# Substitutions in a minibinder designed against CysQ

The target is the 3'(2'),5'-bisphosphate nucleotidase CysQ from Hyphomicrobiales.

Target sequence: MQVRPQPKTGLTVIASRSHMSDETRDLIAGLPVERLVSAGSSLKFCRLAAGDADLYPRLGRTMEWDTAAGDAVLRAAGGSVETLDGAPLAYGKRNQSHDSDFANPYFIAAGDPKILPRIR

Starting binder sequence: SDPVLRAAIRNVYRVAGGDPELLREMVRRAAEGDDESLGQFFALSEDYRRIERDPAAFRRLARRFRRNADRLVDEVIADAQ

Modelled complex:
């Protein structure tokens, strides 16, 4: 699989249909979004990796085992998964000051990693 | 199939920094978890669009993953050494 370059006409953004938070809406409000797909698909990382979508913001709780396989697939396809402050997701997190072992911070996954600096 | 699942487990091993205990824990937790955790293991060499449209195919892969996860983790760790 291979991600697609960020499209000139606008981004296809994947978000949860039933749980689109105000924070997620605010995050993407300044982006050139052509299509918003609200889906509960377990294959969101695969959609990015195949070039069928461009962005997957996840402003909700996940554990490392919820993301590790998808993150690995997306990285291998040329994409990236970053925390809101621009770090890659880390694995093996223990003794965290504000969350349980293996809990992820919020993240944004992108097909073309060049999209990520535009959000921050 | 086993090659798809083995490749996915190998990819998790890479993001786990080559730590076999961390790999085993992440794979075990995914196998115990919901479908969101599992779907990500099925993408590498199959058209995910077909799997997304075919719940029976997804359930077959999920059953294979859950039955074989410990063995496949053992094999991936052994192959890396």
């Amino acid at each position: 699989m291979q991600v697609r370059p960020q499209p000139k006409t606008g981004l296809t953004v994947i978000a949860s249909r039933s749980h689109m938070s105000d924070e997620t809406r605010d995050l993407i409000a300044g982006l050139p979004v052509e299509r918003l797909v609200s889906a509960g698909s377990s294959l969101k990382f695969c959609r990015l990796a195949a070039g069928d979508a461009d962005l997957y913001p996840r402003l909700g709780r996940t554990m490392e085992w919820d993301t590790a396989a998808g993150d690995a697939v997306l990285r291998a396809a040329g994409g990236s998964v970053e925390t809101l402050d621009g770090a890659p997701l880390a694995y093996g997190k223990r003794n965290q000051s504000h969350d349980s072992d293996f809990a992820n911070p919020y993240f944004i996954a992108a097909g073309d990693p060049k999209i990520l600096p535009r959000i921050r | 199939s086993d090659p798809v699942l083995r490749a996915a487990i190998r990819n998790v091993y890479r993001v786990a920094g080559g730590d076999p205990e961390l790999l085993r824990e992440m794979v075990r937790r995914a196998a115990e978890g919901d479908d969101e955790s599992l779907g990500q293991f099925f993408a590498l060499s199959e058209d995910y669009r077909r799997i997304e449209r075919d719940p029976a195919a997804f359930r077959r892969l999920a059953r294979r993953f859950r039955r074989n996860a410990d063995r496949l983790v053992d094999e991936v760790i052994a192959d890396a050494q």

All structures and binding effects described here are predicted by computation, and none has been measured.

(1) L22E/R29Q ranks far lower than the starting binder, which remains the working design. Before the change, binder Leu22 and Arg29, both in helix 2, lie against target Tyr91 and Gly92 and target Trp65, respectively. The mutant cannot be placed reliably on the target, so its contacts are unknown. A charge at a nonpolar contact and a shorter side chain beside the tryptophan could each be costly, but their effects cannot be separated.

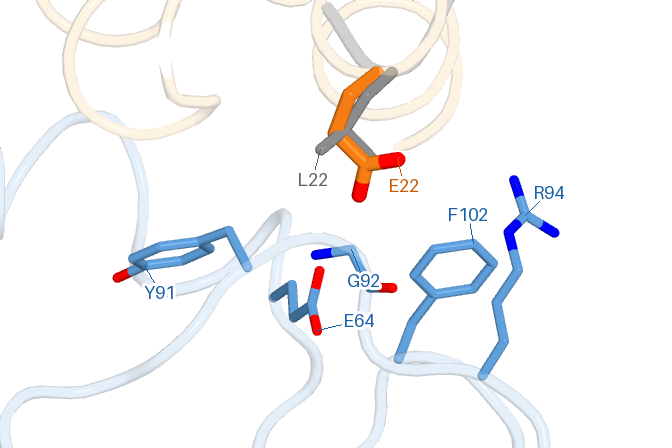
L22E laid onto the earlier pose near target Tyr91 and Gly92, with the old side chain gray, the new one orange and target residues blue. Dashes in these pictures mark polar contacts in a single prediction; a bond that most other predictions lack is treated as absent in the text.

(2) V15I is predicted to be harmless, and the working design keeps its valine. Binder Val15, in helix 1, rests on target Ala72, Arg75 and Tyr91. Isoleucine retains these partners and also reaches target Ala68 and Asp71. The site seems to have room for the extra carbon without rewarding it.

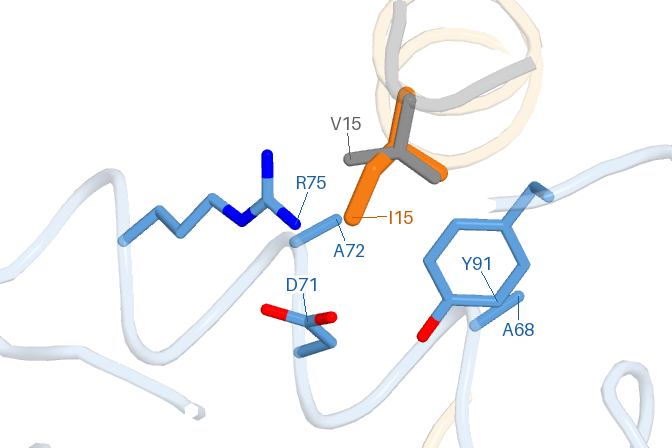
V15I with target Ala68, Asp71, Ala72, Arg75 and Tyr91.

(3) V12L/E52S ranks lower and is dropped. In helix 1, binder Leu12 covers target Ala68 and Ala69 just as valine does. In helix 4, binder Glu52 forms a salt bridge with target Arg47, hydrogen-bonds to Ser41 and touches Leu43, whereas serine makes no lasting contact. The binder also shifts, pulling its Val15 off target Ala72 and Arg75. Either the lost charge pair or the bulkier leucine could be responsible.

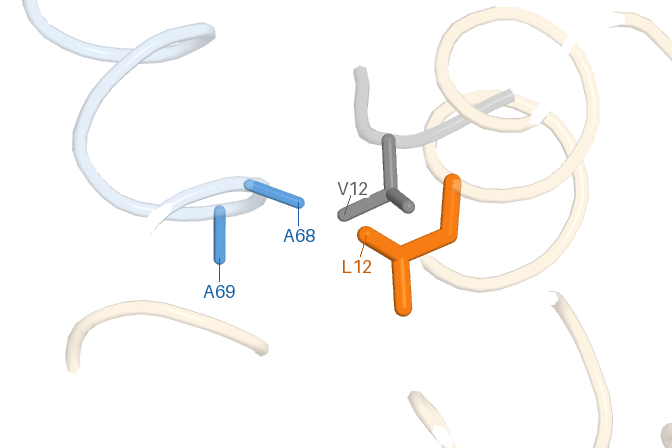
V12L with target Ala68 and Ala69.

(4) R29K is predicted to be harmful, so arginine stays. Lysine keeps the positive charge and still meets target Trp65, while binder Met26 moves from target Ala68 to Glu64. Arginine's flat guanidinium group may suit the indole ring better than lysine's amine does.

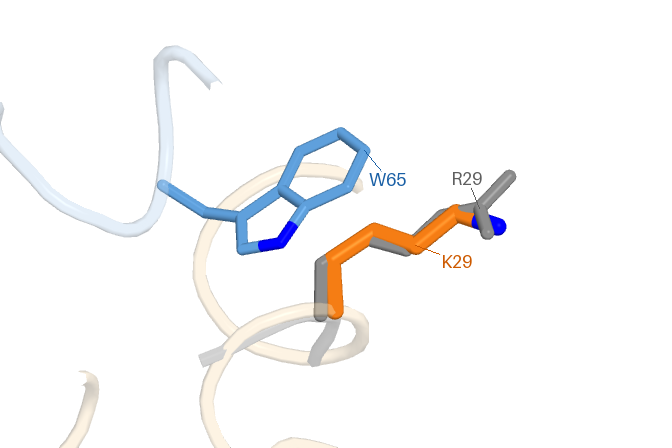
R29K with target Trp65.

(5) V15I/E25G ranks much lower and is not kept. Binder Ile15 contacts target Ala68, Ala72 and Tyr91 but misses Arg75. Binder Glu25, in helix 2, only grazes target Arg94 and Phe102, and glycine has no stable partner. Binder Ser37 also loses its hydrogen bond to target Asp66. Because V15I alone is neutral, suspicion falls on E25G, which removes a negative charge near an arginine and may loosen the helix.

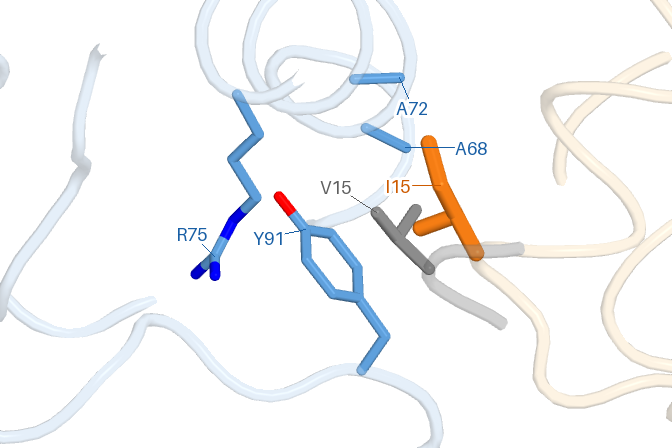
V15I with target Ala68, Ala72, Arg75 and Tyr91.

(6) G39R/Y48F is predicted to be very harmful and is discarded. Binder Gly39, in helix 3, lightly touches target Ser42, Leu43 and Cys46, while arginine only skims Ser42. In helix 4, binder Tyr48 lies across target Leu43, Cys46, Arg47 and Ala50 and hydrogen-bonds to Asp52. Phenylalanine retains only Leu43 and Cys46. Binder Gln40 also leaves target Phe45 and Ala69. A long side chain at position 39 may hold helix 3 off the surface, although this pair does not isolate that effect.

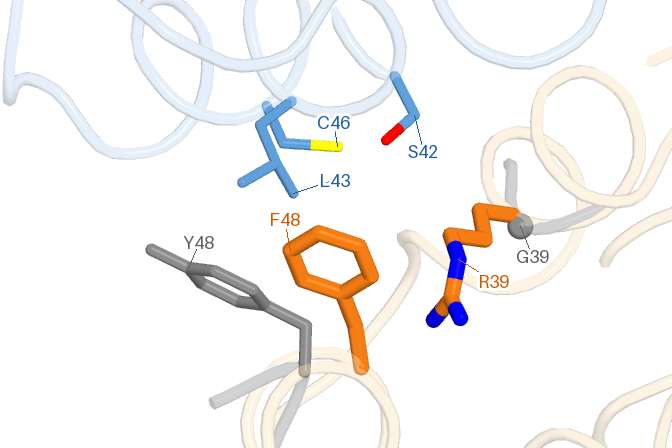
G39R/Y48F with target Ser42, Leu43 and Cys46, the old binder laid onto the new pose.

(7) Q40F/Y48V ranks about level with the working design, which is unchanged. Binder Gln40, in helix 3, sits against target Phe45, Ala69 and Gly70, whereas phenylalanine just brushes Ala69. Binder Val48 keeps only target Leu43 and Cys46. The binder settles into a different position, bringing its Asn11 onto target Ala69 and its Ala30 onto target Trp65, which may offset the losses.

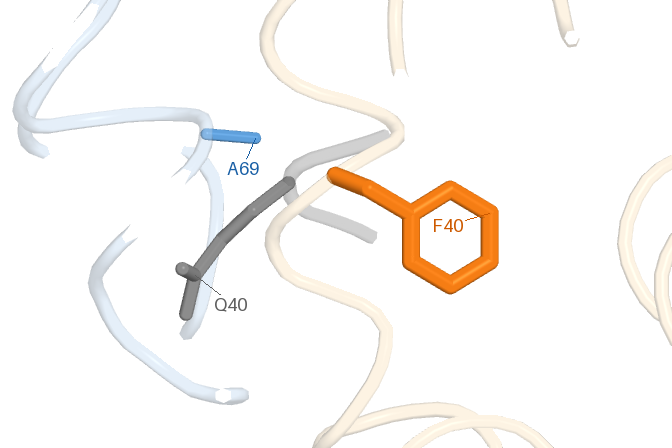
Q40F with target Ala69, the old binder laid onto the new pose.

(8) F41W leaves the ranking essentially unchanged and is not adopted. Like the phenylalanine it replaces in helix 3, binder Trp41 rests on target Ala69, and its indole adds a hydrogen bond to the backbone of target Trp65. Binder Arg14 gains a bond to the backbone of target Ala72, but binder Val15 loses target Arg75 and binder Gln40 loses target Ala69. Gains and losses appear to cancel.

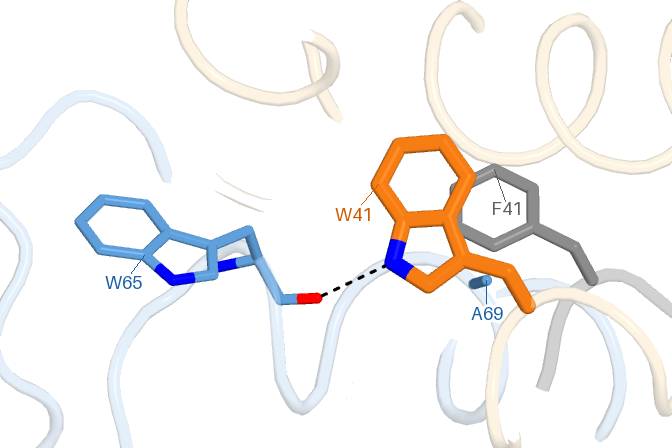
F41W with target Trp65 and Ala69.

(9) Q40I ranks lower and is set aside. Isoleucine keeps target Ala69 and adds Ser42 but gives up Phe45 and Gly70. Its neighbours suffer too, as binder Phe41 leaves target Ala69 and binder Ala43 leaves target Cys46. A side chain that branches next to the backbone may keep helix 3 from seating closely.

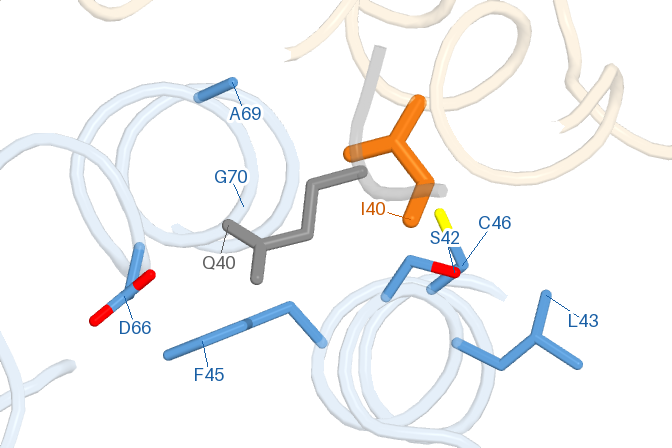
Q40I with target Ser42, Phe45, Cys46, Ala69 and Gly70.

(10) L22Y is predicted to be harmless, and leucine is retained. Tyrosine keeps target Gly92, exchanges Tyr91 for Phe102 and hydrogen-bonds to Glu64. Binder Met26 trades target Ala68 for Glu64, Trp65 and Phe102. This edge of the site apparently accepts either an aliphatic or an aromatic side chain.

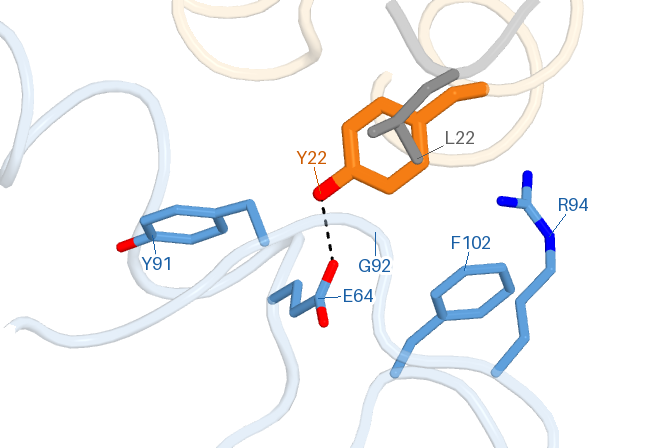
L22Y with target Glu64, Tyr91, Gly92 and Phe102.

(11) Q40N makes no appreciable difference to the ranking and is not carried forward. The shorter amide leaves target Phe45, Ala69 and Gly70 to lie against Asp66 and hydrogen-bond to its backbone. The new bond may compensate, or glutamine's packing may be worth little to begin with.

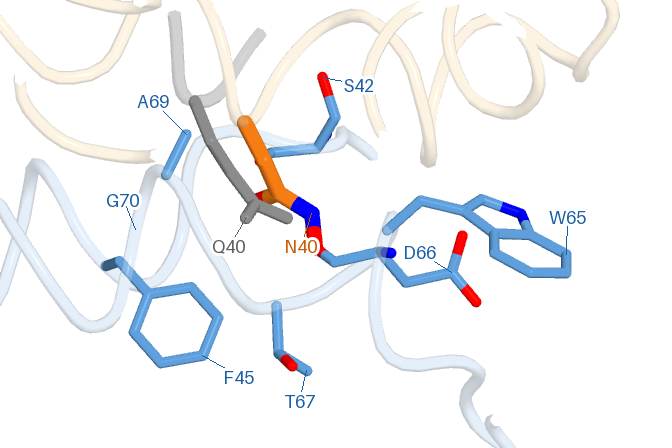
Q40N with target Phe45, Asp66, Ala69 and Gly70.

(12) E25R is predicted to be harmful, and glutamate stays. Arginine lies more fully against target Phe102 but brings a positive charge close to target Arg94. The hydrogen bond between binder Ser37 and target Asp66 also disappears. Repulsion is a plausible cause, and a preference for an acid here would also fit the result with E25G.

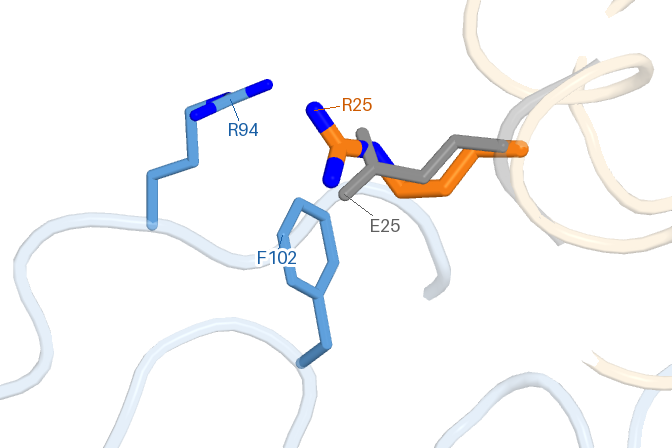
E25R with target Arg94 and Phe102.

(13) E36D/S37N ranks below the working design and is dropped. In helix 3, binder Glu36 rests on target Ser42, whereas aspartate hydrogen-bonds to that residue through its own backbone. Binder Asn37 stays marginally in touch with target Ser42 and Asp66 but lacks serine's hydrogen bond to Asp66. That loss may matter, though the shorter acid could also contribute.

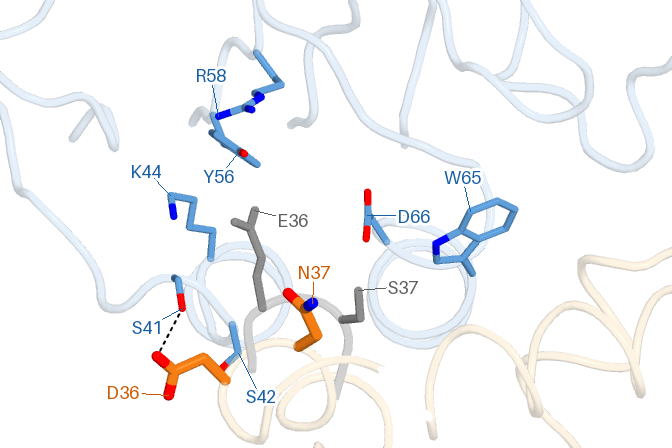
E36D/S37N with target Ser41, Ser42, Lys44, Arg58 and Asp66.

(14) A43V ranks far lower, so alanine is kept. Binder Ala43, in helix 3, sits against target Cys46, and valine reaches target Val73 as well. The whole binder moves, however, and its Val12, Val15 and Leu22 lose target Ala68, Arg75 and Gly92, respectively. New salt bridges from binder Asp19 and Glu21 to target Arg94 do not rescue the mutant. The site probably has space for little more than a methyl group.

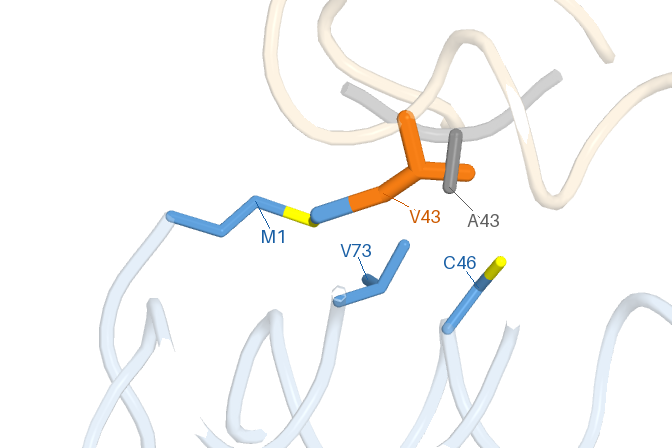
A43V with target Met1, Cys46 and Val73.

(15) E36L is predicted to be harmful and is not kept. Leucine meets target Ser42 as glutamate does, and an unfavorable approach between binder Asp34 and target Asp66 disappears, so the direct contacts do not explain the result. The surroundings are polar and include target Lys44 and Arg58, which may favor glutamate over a hydrophobic side chain.

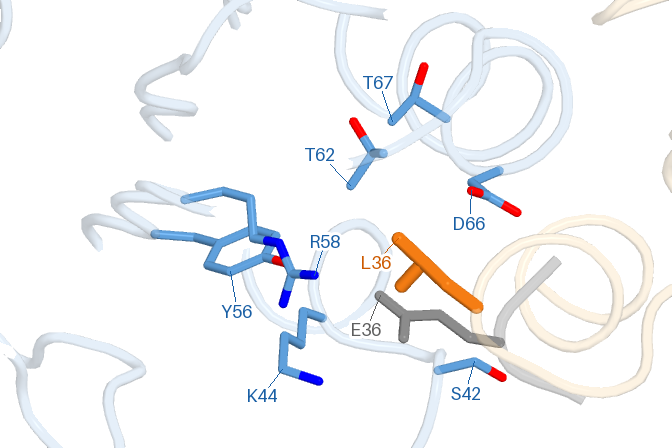
E36L with target Ser42, Lys44, Arg58 and Asp66.

(16) M26L/Y48F ranks higher and becomes the working design. In helix 2, binder Met26 contacts target Ala68 and Tyr91, while leucine lies against Glu64 and Trp65. Binder Phe48 gives up the hydrogen bond to target Asp52 and the contacts with Leu43 and Arg47, keeps Cys46 and Ala50, and adds Met1. Binder Arg14 gains a hydrogen bond to the backbone of target Ala72. Nonpolar packing may improve at either site, but neither substitution is tested alone. Phe48 is evidently compatible with a good ranking, which points to G39R as the likelier problem in mutant 6.

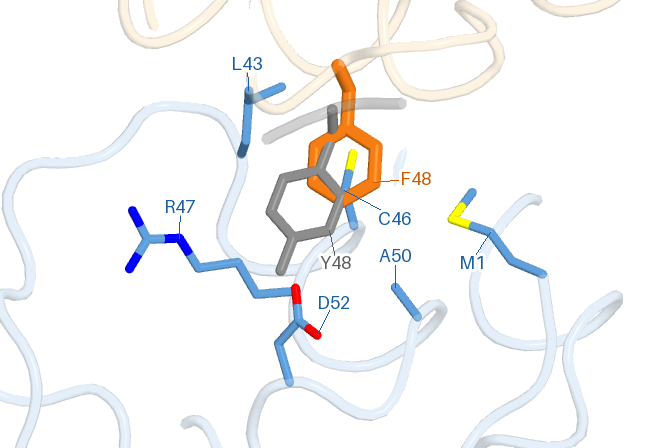
Y48F with target Met1, Leu43, Cys46, Arg47, Ala50 and Asp52.

(17) L44V, made on the M26L/Y48F design, is predicted to be harmless and is not adopted. Binder Leu44, in the loop after helix 3, rests on target Val73, whereas valine only grazes target Met1. Binder Ala43 also loses target Val73, and binder Glu36 regains target Ser42. The contact with Val73 therefore seems dispensable in this setting.

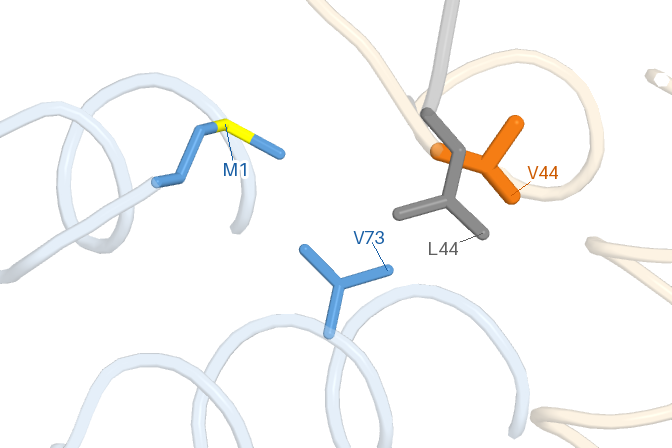
L44V with target Met1 and Val73.

(18) Q40A is predicted to be helpful and joins M26L/Y48F in the working design. Alanine loses glutamine's contact with target Phe45 but keeps Ala69, and its backbone hydrogen-bonds to target Ser42. In the resulting model, the backbones of binder Glu36 and Gly39 also bond to Ser42. A small side chain that favors helix formation may let helix 3 sit close enough for these bonds.

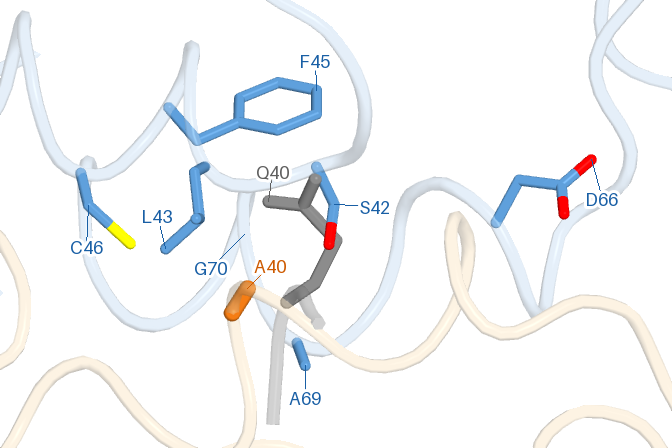
Q40A with target Ser42, Phe45, Cys46, Ala69 and Gly70.

The best design overall is M26L/Q40A/Y48F, which ranks far higher than the starting binder and has a confidently predicted interface.

Final binder sequence: SDPVLRAAIRNVYRVAGGDPELLRELVRRAAEGDDESLGAFFALSEDFRRIERDPAAFRRLARRFRRNADRLVDEVIADAQ

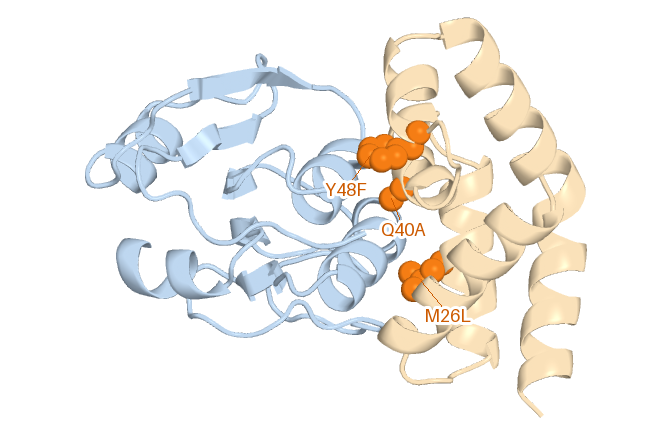
The final complex, with the target pale blue, the binder pale orange and the side chains that differ from the start as orange spheres.

The predictions favor a binder whose helix 3 lies close to target Ser42, Cys46 and Ala69. Small residues suit this stretch: glycine at binder position 39 and alanine at 40 and 43. Beside them, binder Glu36 bonds to target Ser42, binder Ser37 bonds to target Asp66, and phenylalanine or tryptophan at position 41 covers target Ala69.

Nonpolar side chains carry much of the remaining modelled interface. Binder Val12 and Val15 cover the target surface around Ala68, Ala69 and Ala72, and binder Leu22 meets target Tyr91 and Gly92. Binder Leu26 and Phe48, favored as a pair, lie against target Trp65 and the target Leu43/Cys46/Ala50 patch, respectively. Among charged residues, the predictions favor binder Arg29 on target Trp65 and glutamate at positions 25 and 36. The final model also retains salt bridges from binder Arg49 to target Asp52 and from binder Glu52 to target Arg47.

The predictions disfavor branching next to the backbone at binder positions 40 and 43, a positive charge at 25, lysine at 29 and leucine at 36. Arginine at 39 and glycine at 25 are also suspect, though each is seen only alongside another substitution. Extra bulk at 15, 22 or 41 is tolerated but brings no predicted gain.